Student: This site on MIF4G domain-containing protein isoform X2 mixes greasy leucines and aromatic rings with charges of both signs. How can a helical minibinder cover the nonpolar surface while satisfying the polar groups around it?

The target is: MSIESSRLMQRPSSCSRPRSKAESKQAGQSVFRRGLLNRLQQEYQAREQLRARSLQSWVCYVTFICNIFDYLRVNNMPMMALVNPVYDCLFQLAQPESLSREEEVDCLVLELHRVGEQLEKMNGQRMDELFVLIRDGFLLPLGLSSLGRLLLLEMIEFRAAGWKTTPAAHKYYYSEVSD

The starting binder is: DEDRVRAAVEAFFEAFKDAPKRNADAEDFGLDDELYEKFKKLQSSGGDFEDIIEFRDAVRKALRKQAKAERQ

Predicted complex (target, then binder):
């Protein structure tokens, strides 16, 4: 037993592969990230079909990709490959036909609170374009509830305040819910 | 922070300034007639920052009241 253990421990290829094991771990993480990105891209390309089949599944997909963007970091930065897919999902949520659906408005507002500041730092021009849609959605009476309009208004002010919730904004939202 | 509050108020009012260019009918703003007339006066007269705050607060108050009624 100890002689066999000594032979295994004395294998030069086993001892020399601490970089190989680190390289294998790095390669495994790279395969995982590439596989995750490929799946997210495939679901993204089929998003209109997903949305047509199940609004809940579509909202769950957007929530998931935003969570991945928020939590999975490469060199302490969100994955650059997710910036445009996340924006494209938010742009879809901000379309007039989506803003008439409470589930999509809630998703848009929640995810902008989660990822809006970081997305703006990584592509501010697209955030400007998104907020044109949000402003128009706030102003258009296309089936959006009064609470939905308040949420979009709060988003406009939240972004302008540097993505910081002010005590006044927090008070307004909870006052309307709690009565 | 006063700078953050000012930025938020200005962003709110800028959102209204572009609405007529994007919509043919201003009644589609979802404001009641009184609030819409107040907006038009502020836009034409160039009201000061305090007037814009007053308008924003009136809009928020109206929407909050409507949201509460819609819940019941």
């Amino acid at each position: 037993m100890s002689i066999e253990s000594s032979r295994l421990m004395q294998r030069p290829s086993s001892c020399s592969r601490p970089r190989s094991k680190a390289e294998s771990k790095q390669a495994g993480q790279s395969v995982f990230r590439r596989g995750l990105l490929n799946r997210l891209q495939q679901e993204y390309q089929a998003r209109e079909q997903l949305r047509a089949r199940s609004l809940q599944s579509w909202v769950c997909y957007v929530t998931f990709i935003c969570n991945i963007f928020d939590y999975l970091r490469v060199n302490n930065m969100p994955m650059m490959a997710l910036v445009n897919p996340v924006y494209d999902c938010l742009f879809q949520l901000a379309q007039p036909e989506s803003l008439s659906r409470e589930e999509e408005v809630d998703c848009l507002v929640l995810e902008l609170h989660r990822v809006g500041e970081q997305l703006e730092k990584m592509n501010g021009q697209r955030m400007d374009e998104l907020f044109v849609l949000i402003r128009d959605g706030f102003l258009l009476p296309l089936g959006l509830s009064s609470l939905g309009r308040l949420l979009l208004l709060e988003m406009i002010e939240f972004r302008a305040a540097g993505w910081k919730t002010t005590p006044a904004a927090h008070k307004y939202y909870y006052s309307e819910v709690s009565d | 922070d006063e700078d953050r509050v000012r930025a938020a108020v200005e962003a709110f009012f800028e959102a209204f300034k572009d609405a007529p260019k994007r919509n043919a009918d201003a009644e589609d703003f979802g404001l009641d007639d009184e609030l819409y007339e107040k907006f038009k006066k502020l836009q034409s007269s160039g009201g000061d920052f305090e007037d814009i705050i007053e308008f924003r607060d009136a809009v928020r108050k109206a929407l909050r009241k409507q949201a509460k009624a819609e819940r019941q």

Tutor: Its first helix lies against the target's Phe138, Leu139 and Leu153, while its fourth offers arginines to the target's Glu157. All structures and binding changes here come from computation, not measurement. Each variant is compared with the template, the best design so far.

Student: What does G30E do, in the loop after the binder's second helix?

Tutor: It is predicted to weaken binding greatly. Gly30 only grazes the target's Arg149, and although glutamate might seem a natural partner for arginine, the variant has no reliable bound arrangement. The loop may need glycine's small size or flexibility.

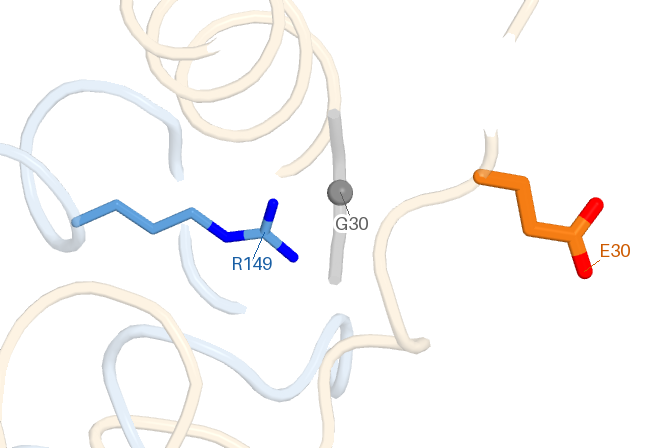
G30E beside the target's Arg149, overlaid on the template's pose, with the old side chain gray, the new one orange and target residues blue. Each close-up shows one of several predicted models, with close polar atoms joined by dashes; a bond that most other predictions lack is treated as absent in the text.

Student: And A15E, L63M and K68Y together?

Tutor: Predicted affinity is far lower. In the template, Ala15 rests on the target's Arg135, Leu63 lies against its Arg149 and Leu150, and Lys68 pairs with its Asp179. The variant finds no convincing placement, and no single mutation can be blamed.

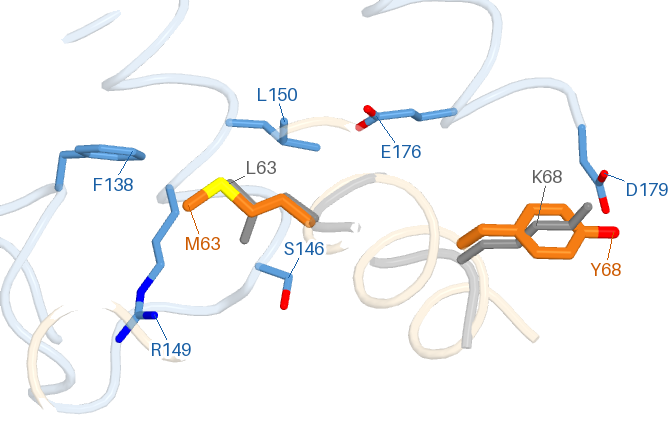
L63M and K68Y overlaid on the template's pose, near the target's Arg149, Leu150 and Asp179.

Student: What about the shorter acid, G30D?

Tutor: This is also expected to reduce affinity sharply. Glycine's light touch on the target's Arg149 gives way to an uncertain pose, so shortening the acidic side chain is no remedy.

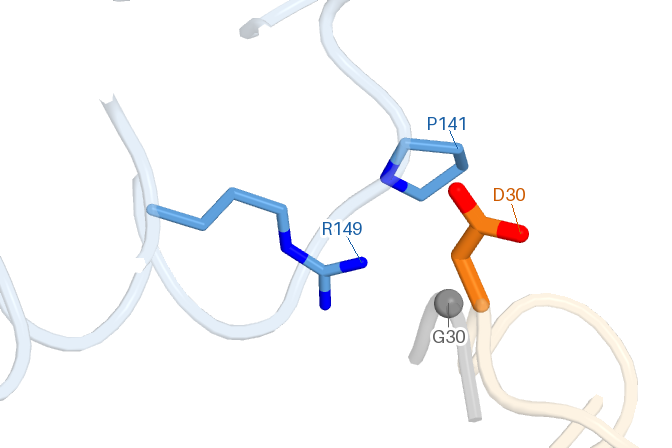
G30D with the target's Pro141 and Arg149.

Student: How does F12V fare, in the first helix?

Tutor: It is predicted to strengthen binding greatly. Valine touches the target's Leu153 and Glu157, just as phenylalanine does. The binder's Arg60 now reaches Leu153 too, while its Arg22 stops packing against the target's Asp136. Perhaps the smaller side chain lets the helices settle more snugly. This variant becomes the template.

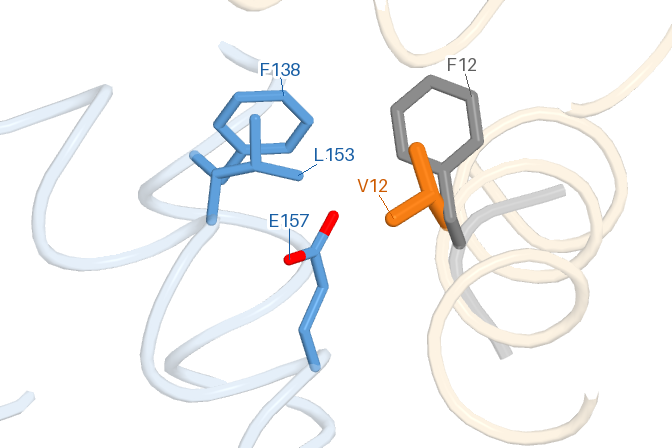
F12V with the target's Phe138, Leu153 and Glu157.

Student: Suppose G30E comes with Y36K and K40R, in the third helix?

Tutor: That variant is much less likely to bind, by the model, and has no dependable pose. In this template, Gly30 makes a backbone hydrogen bond to the target's Arg149, whereas Tyr36 and Lys40 make no lasting target contact. G30E is a suspect, but the others could disturb the binder's fold.

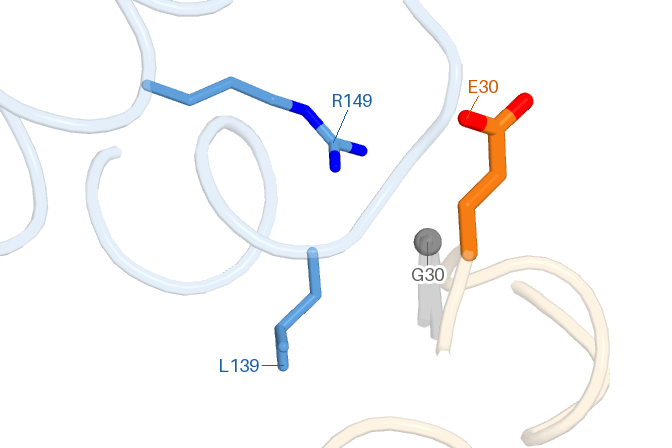
G30E with the target's Leu139 and Arg149.

Student: What happens with R4E, near the start of the first helix?

Tutor: It is predicted to be strongly deleterious. Arg4 lies against the target's Ala161 and Lys164 and hydrogen-bonds to the backbone of Ala161. Glutamate trades these contacts for a salt bridge with Lys164, and the binder's Arg60 loses the target's Leu153. Arginine's reach and hydrogen bond seem to be worth more than the new charge pair.

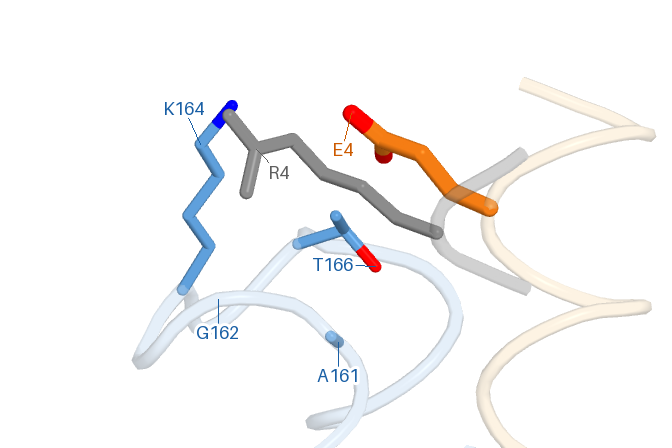
R4E with the target's Ala161, Gly162, Lys164 and Thr166.

Student: And R4E with A19V and A24G?

Tutor: Expected affinity falls steeply, and no clear pose emerges. Besides removing Arg4, this alters Ala19, which touches the target's Leu139. Ala24 has no steady target contact, though glycine could loosen its helix. Their separate effects are unknown.

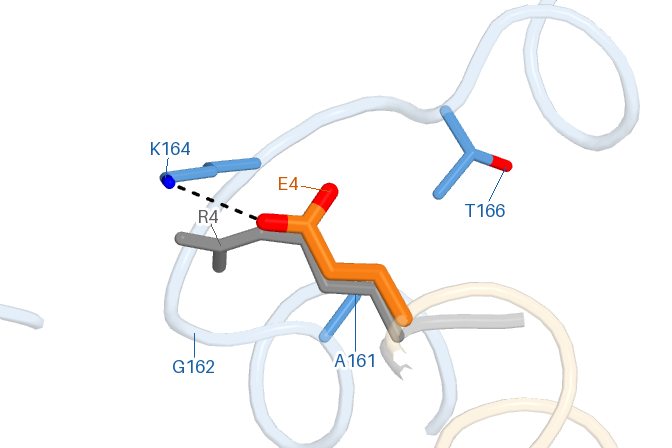
R4E near the target's Ala161 and Lys164.

Student: How about R4E, K21A and G30E?

Tutor: The set is predicted to weaken binding severely, leaving the placement uncertain. The binder's Lys21 has no regular partner on the target, but Arg4 and Gly30 hydrogen-bond to its Ala161 and Arg149. Disturbing those positions could be explanation enough.

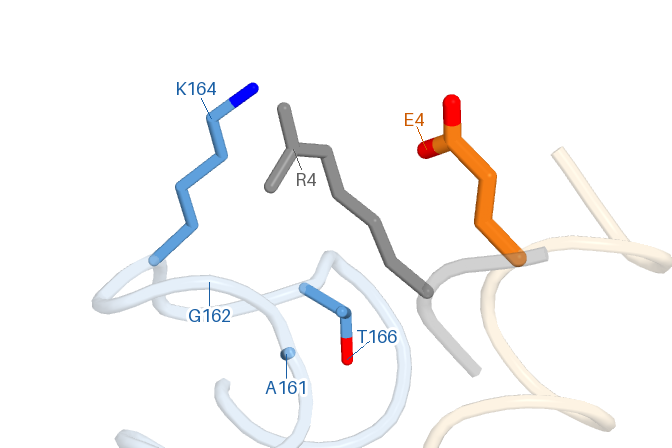
R4E beside the target's Ala161, Gly162 and Lys164.

Student: What comes of D18A, A26V and D28S?

Tutor: Together they are expected to enhance affinity. Ala18 still leans on the target's Arg135, though without Asp18's backbone hydrogen bond. Val26 covers the target's Leu140 and Pro141, where alanine makes no steady contact, and Ser28 gives up aspartate's faint contacts with that stretch. The binder's Phe29 also gains the target's Leu139, and its Arg64 forms a salt bridge with the target's Glu176. Added nonpolar packing is a plausible cause, but the credit cannot be divided. All three join F12V in the template.

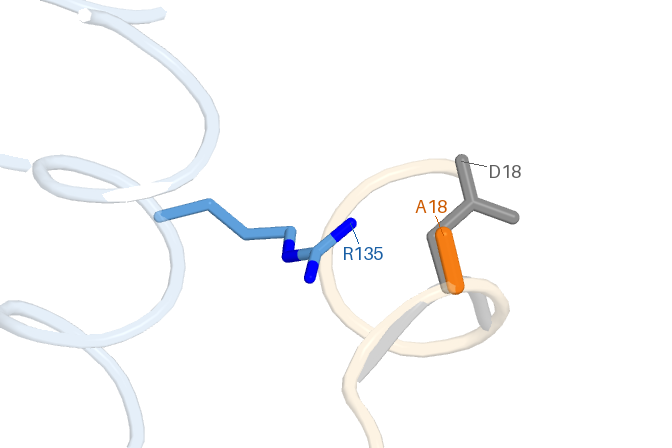
D18A with the target's Arg135.

Student: What does G30E alone do on this template?

Tutor: Predicted affinity is lower. Glycine skims the target's Arg149, whereas glutamate settles against its Pro141. The binder's Phe29 loses both its packing on the target's Leu139 and its backbone hydrogen bond to Arg149, and Arg64 loses its salt bridge. This suggests that making room for the side chain shifts the loop.

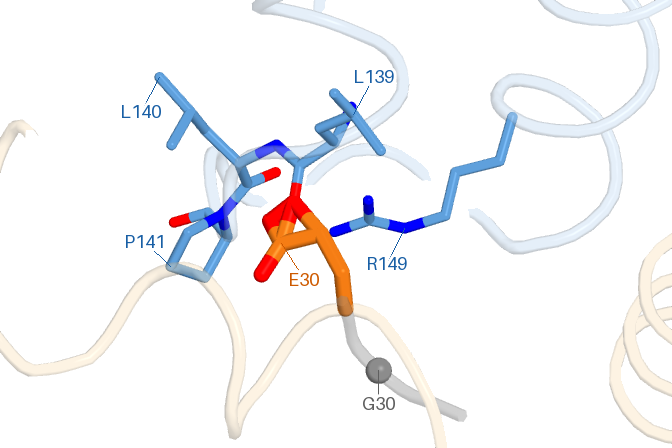
G30E with the target's Leu139, Leu140, Pro141 and Arg149.

Student: And E27D, in the second helix?

Tutor: It is predicted to be neutral. Neither acid keeps in contact with the target, and the charge is unchanged. The template keeps Glu27.

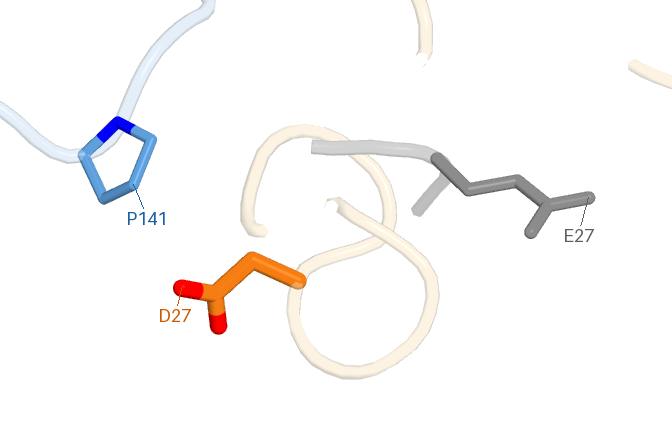
E27D near the target's Pro141, with the template overlaid on the variant's pose.

Student: What about R4E and G30E with A58R, in the fourth helix?

Tutor: By the model, binding is far less likely, with no trustworthy pose. Arg4's hold on the target's Ala161 is removed, along with the loop glycine. Ala58 does not engage the target, and the effect of arginine there cannot be separated out.

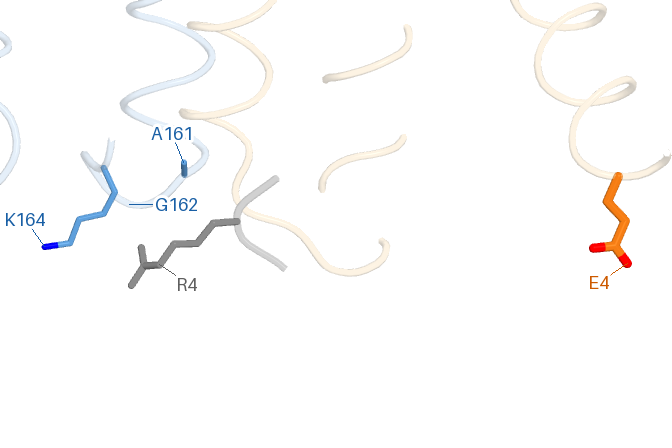
R4E overlaid on the template's pose, near the target's Ala161, Gly162 and Lys164.

Student: How do F29M, G30E and D33P fare?

Tutor: They are predicted to be highly deleterious. Phe29 packs against the target's Leu139 and makes a backbone hydrogen bond to its Arg149, but methionine merely brushes both. Glu30 finds no steady partner, and position 33 has none before or after. The loop appears to lose its grip, though any of the three could contribute.

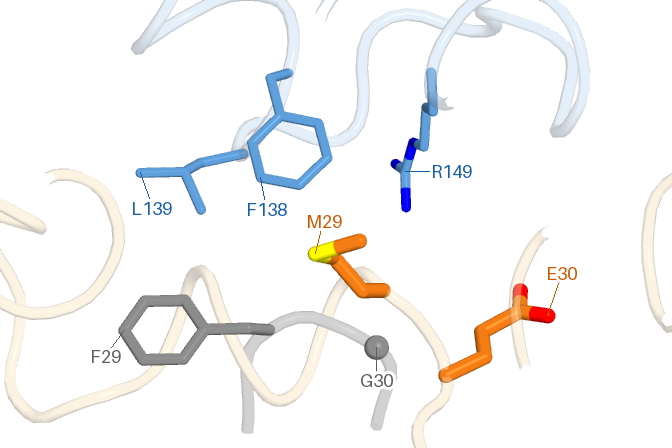
F29M and G30E near the target's Phe138, Leu139 and Arg149, with the template overlaid on the variant's pose.

Student: What does R71E do, at the end of the fourth helix?

Tutor: Predicted affinity is about the same. Arg71's salt bridge to the target's Asp179 disappears and glutamate finds no replacement, while the binder's Ala19 gains contact with the target's Leu139. A charge pair between chain ends may be worth little, since water competes for both partners. The template stays as it is.

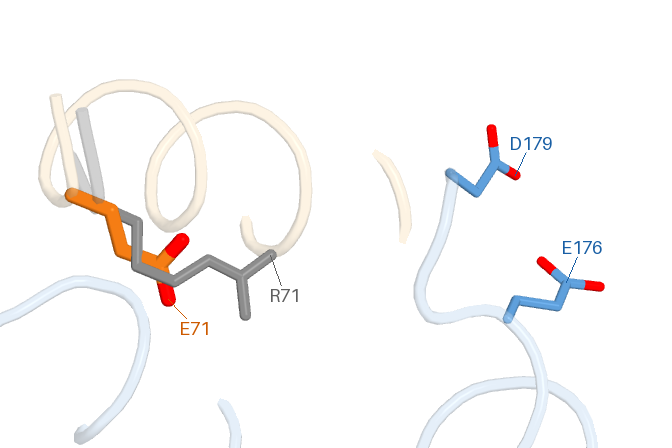
R71E with the target's Glu176 and Asp179.

Student: And K68R, in the same helix?

Tutor: No real change in affinity is expected. Lysine grazes the target's Glu176 and arginine grazes its Asp179, so one marginal contact replaces another. Lys68 remains.

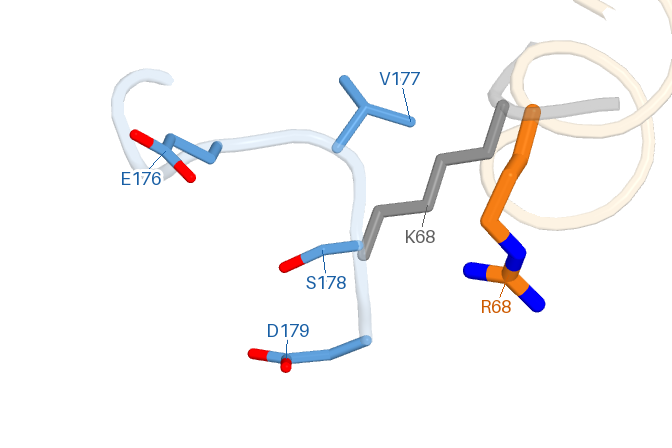
K68R with the target's Glu176, Val177, Ser178 and Asp179.

Student: What if R4E and G30E come with K61A?

Tutor: That is expected to reduce affinity drastically, and the pose is unresolved. The binder's Lys61 has no stable target contact, so the likelier causes are losing Arg4 against the target's Ala161 and Gly30 beside its Arg149.

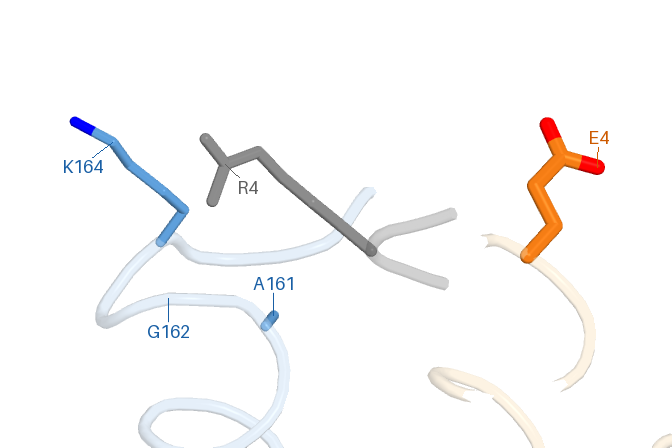
R4E overlaid on the template's pose, beside the target's Ala161 and Lys164.

Student: And R4E, A19V and G30E?

Tutor: Predicted affinity is again far lower, without a credible pose. Ala19 only brushes the target's Arg135 and Leu139 here. Since R4E and G30E are each predicted to be deleterious alone, this says little about valine at 19.

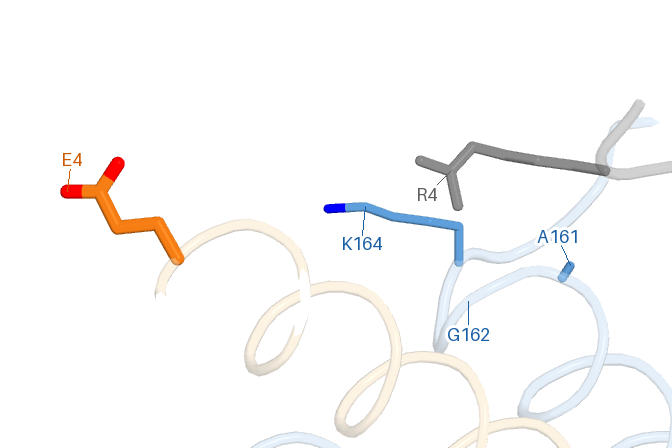
R4E overlaid on the template's pose, with the target's Ala161, Gly162 and Lys164.

Student: Which design is best overall?

Tutor: The one carrying F12V, D18A, A26V and D28S. Its predicted affinity is far higher than the starting binder's, and its interface is modelled with confidence.

Its sequence is: DEDRVRAAVEAVFEAFKAAPKRNADVESFGLDDELYEKFKKLQSSGGDFEDIIEFRDAVRKALRKQAKAERQ

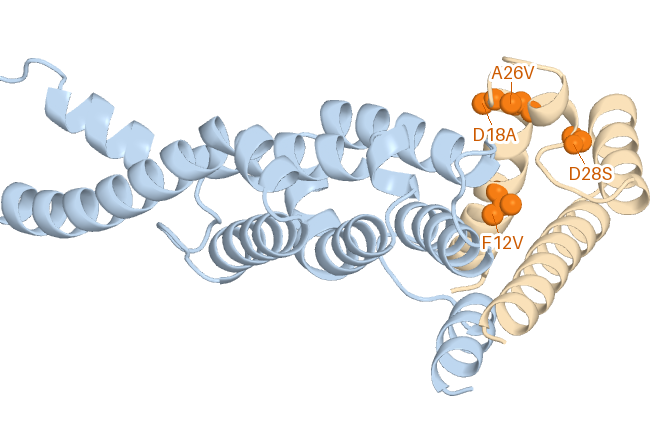
The final complex, with the target pale blue, the binder pale orange and side chains that differ from the start as orange spheres.

Student: So what does this target want from a binder?

Tutor: The predictions favor compact valine over phenylalanine at binder position 12, against the target's Leu153, and a long hydrogen-bond donor, arginine, at 4, reaching its Ala161 backbone. Nonpolar Phe16, Val26 and Phe29 cover the target's stretch from Phe138 to Pro141, with small alanines at 15 and 18 against its Arg135, though none of these is tested alone.

On the fourth helix, the modelled interface uses Arg56 and Arg60 against the target's Glu157, Arg64 against its Glu176, Leu63 against its Leu150, and polar Gln66 and Glu70 at its Ser146. Binder positions 27, 68 and 71 tolerate the mutations tried. The predictions favor keeping glycine at 30 and avoiding acids there or glutamate at 4, even though a positive target residue lies close to each.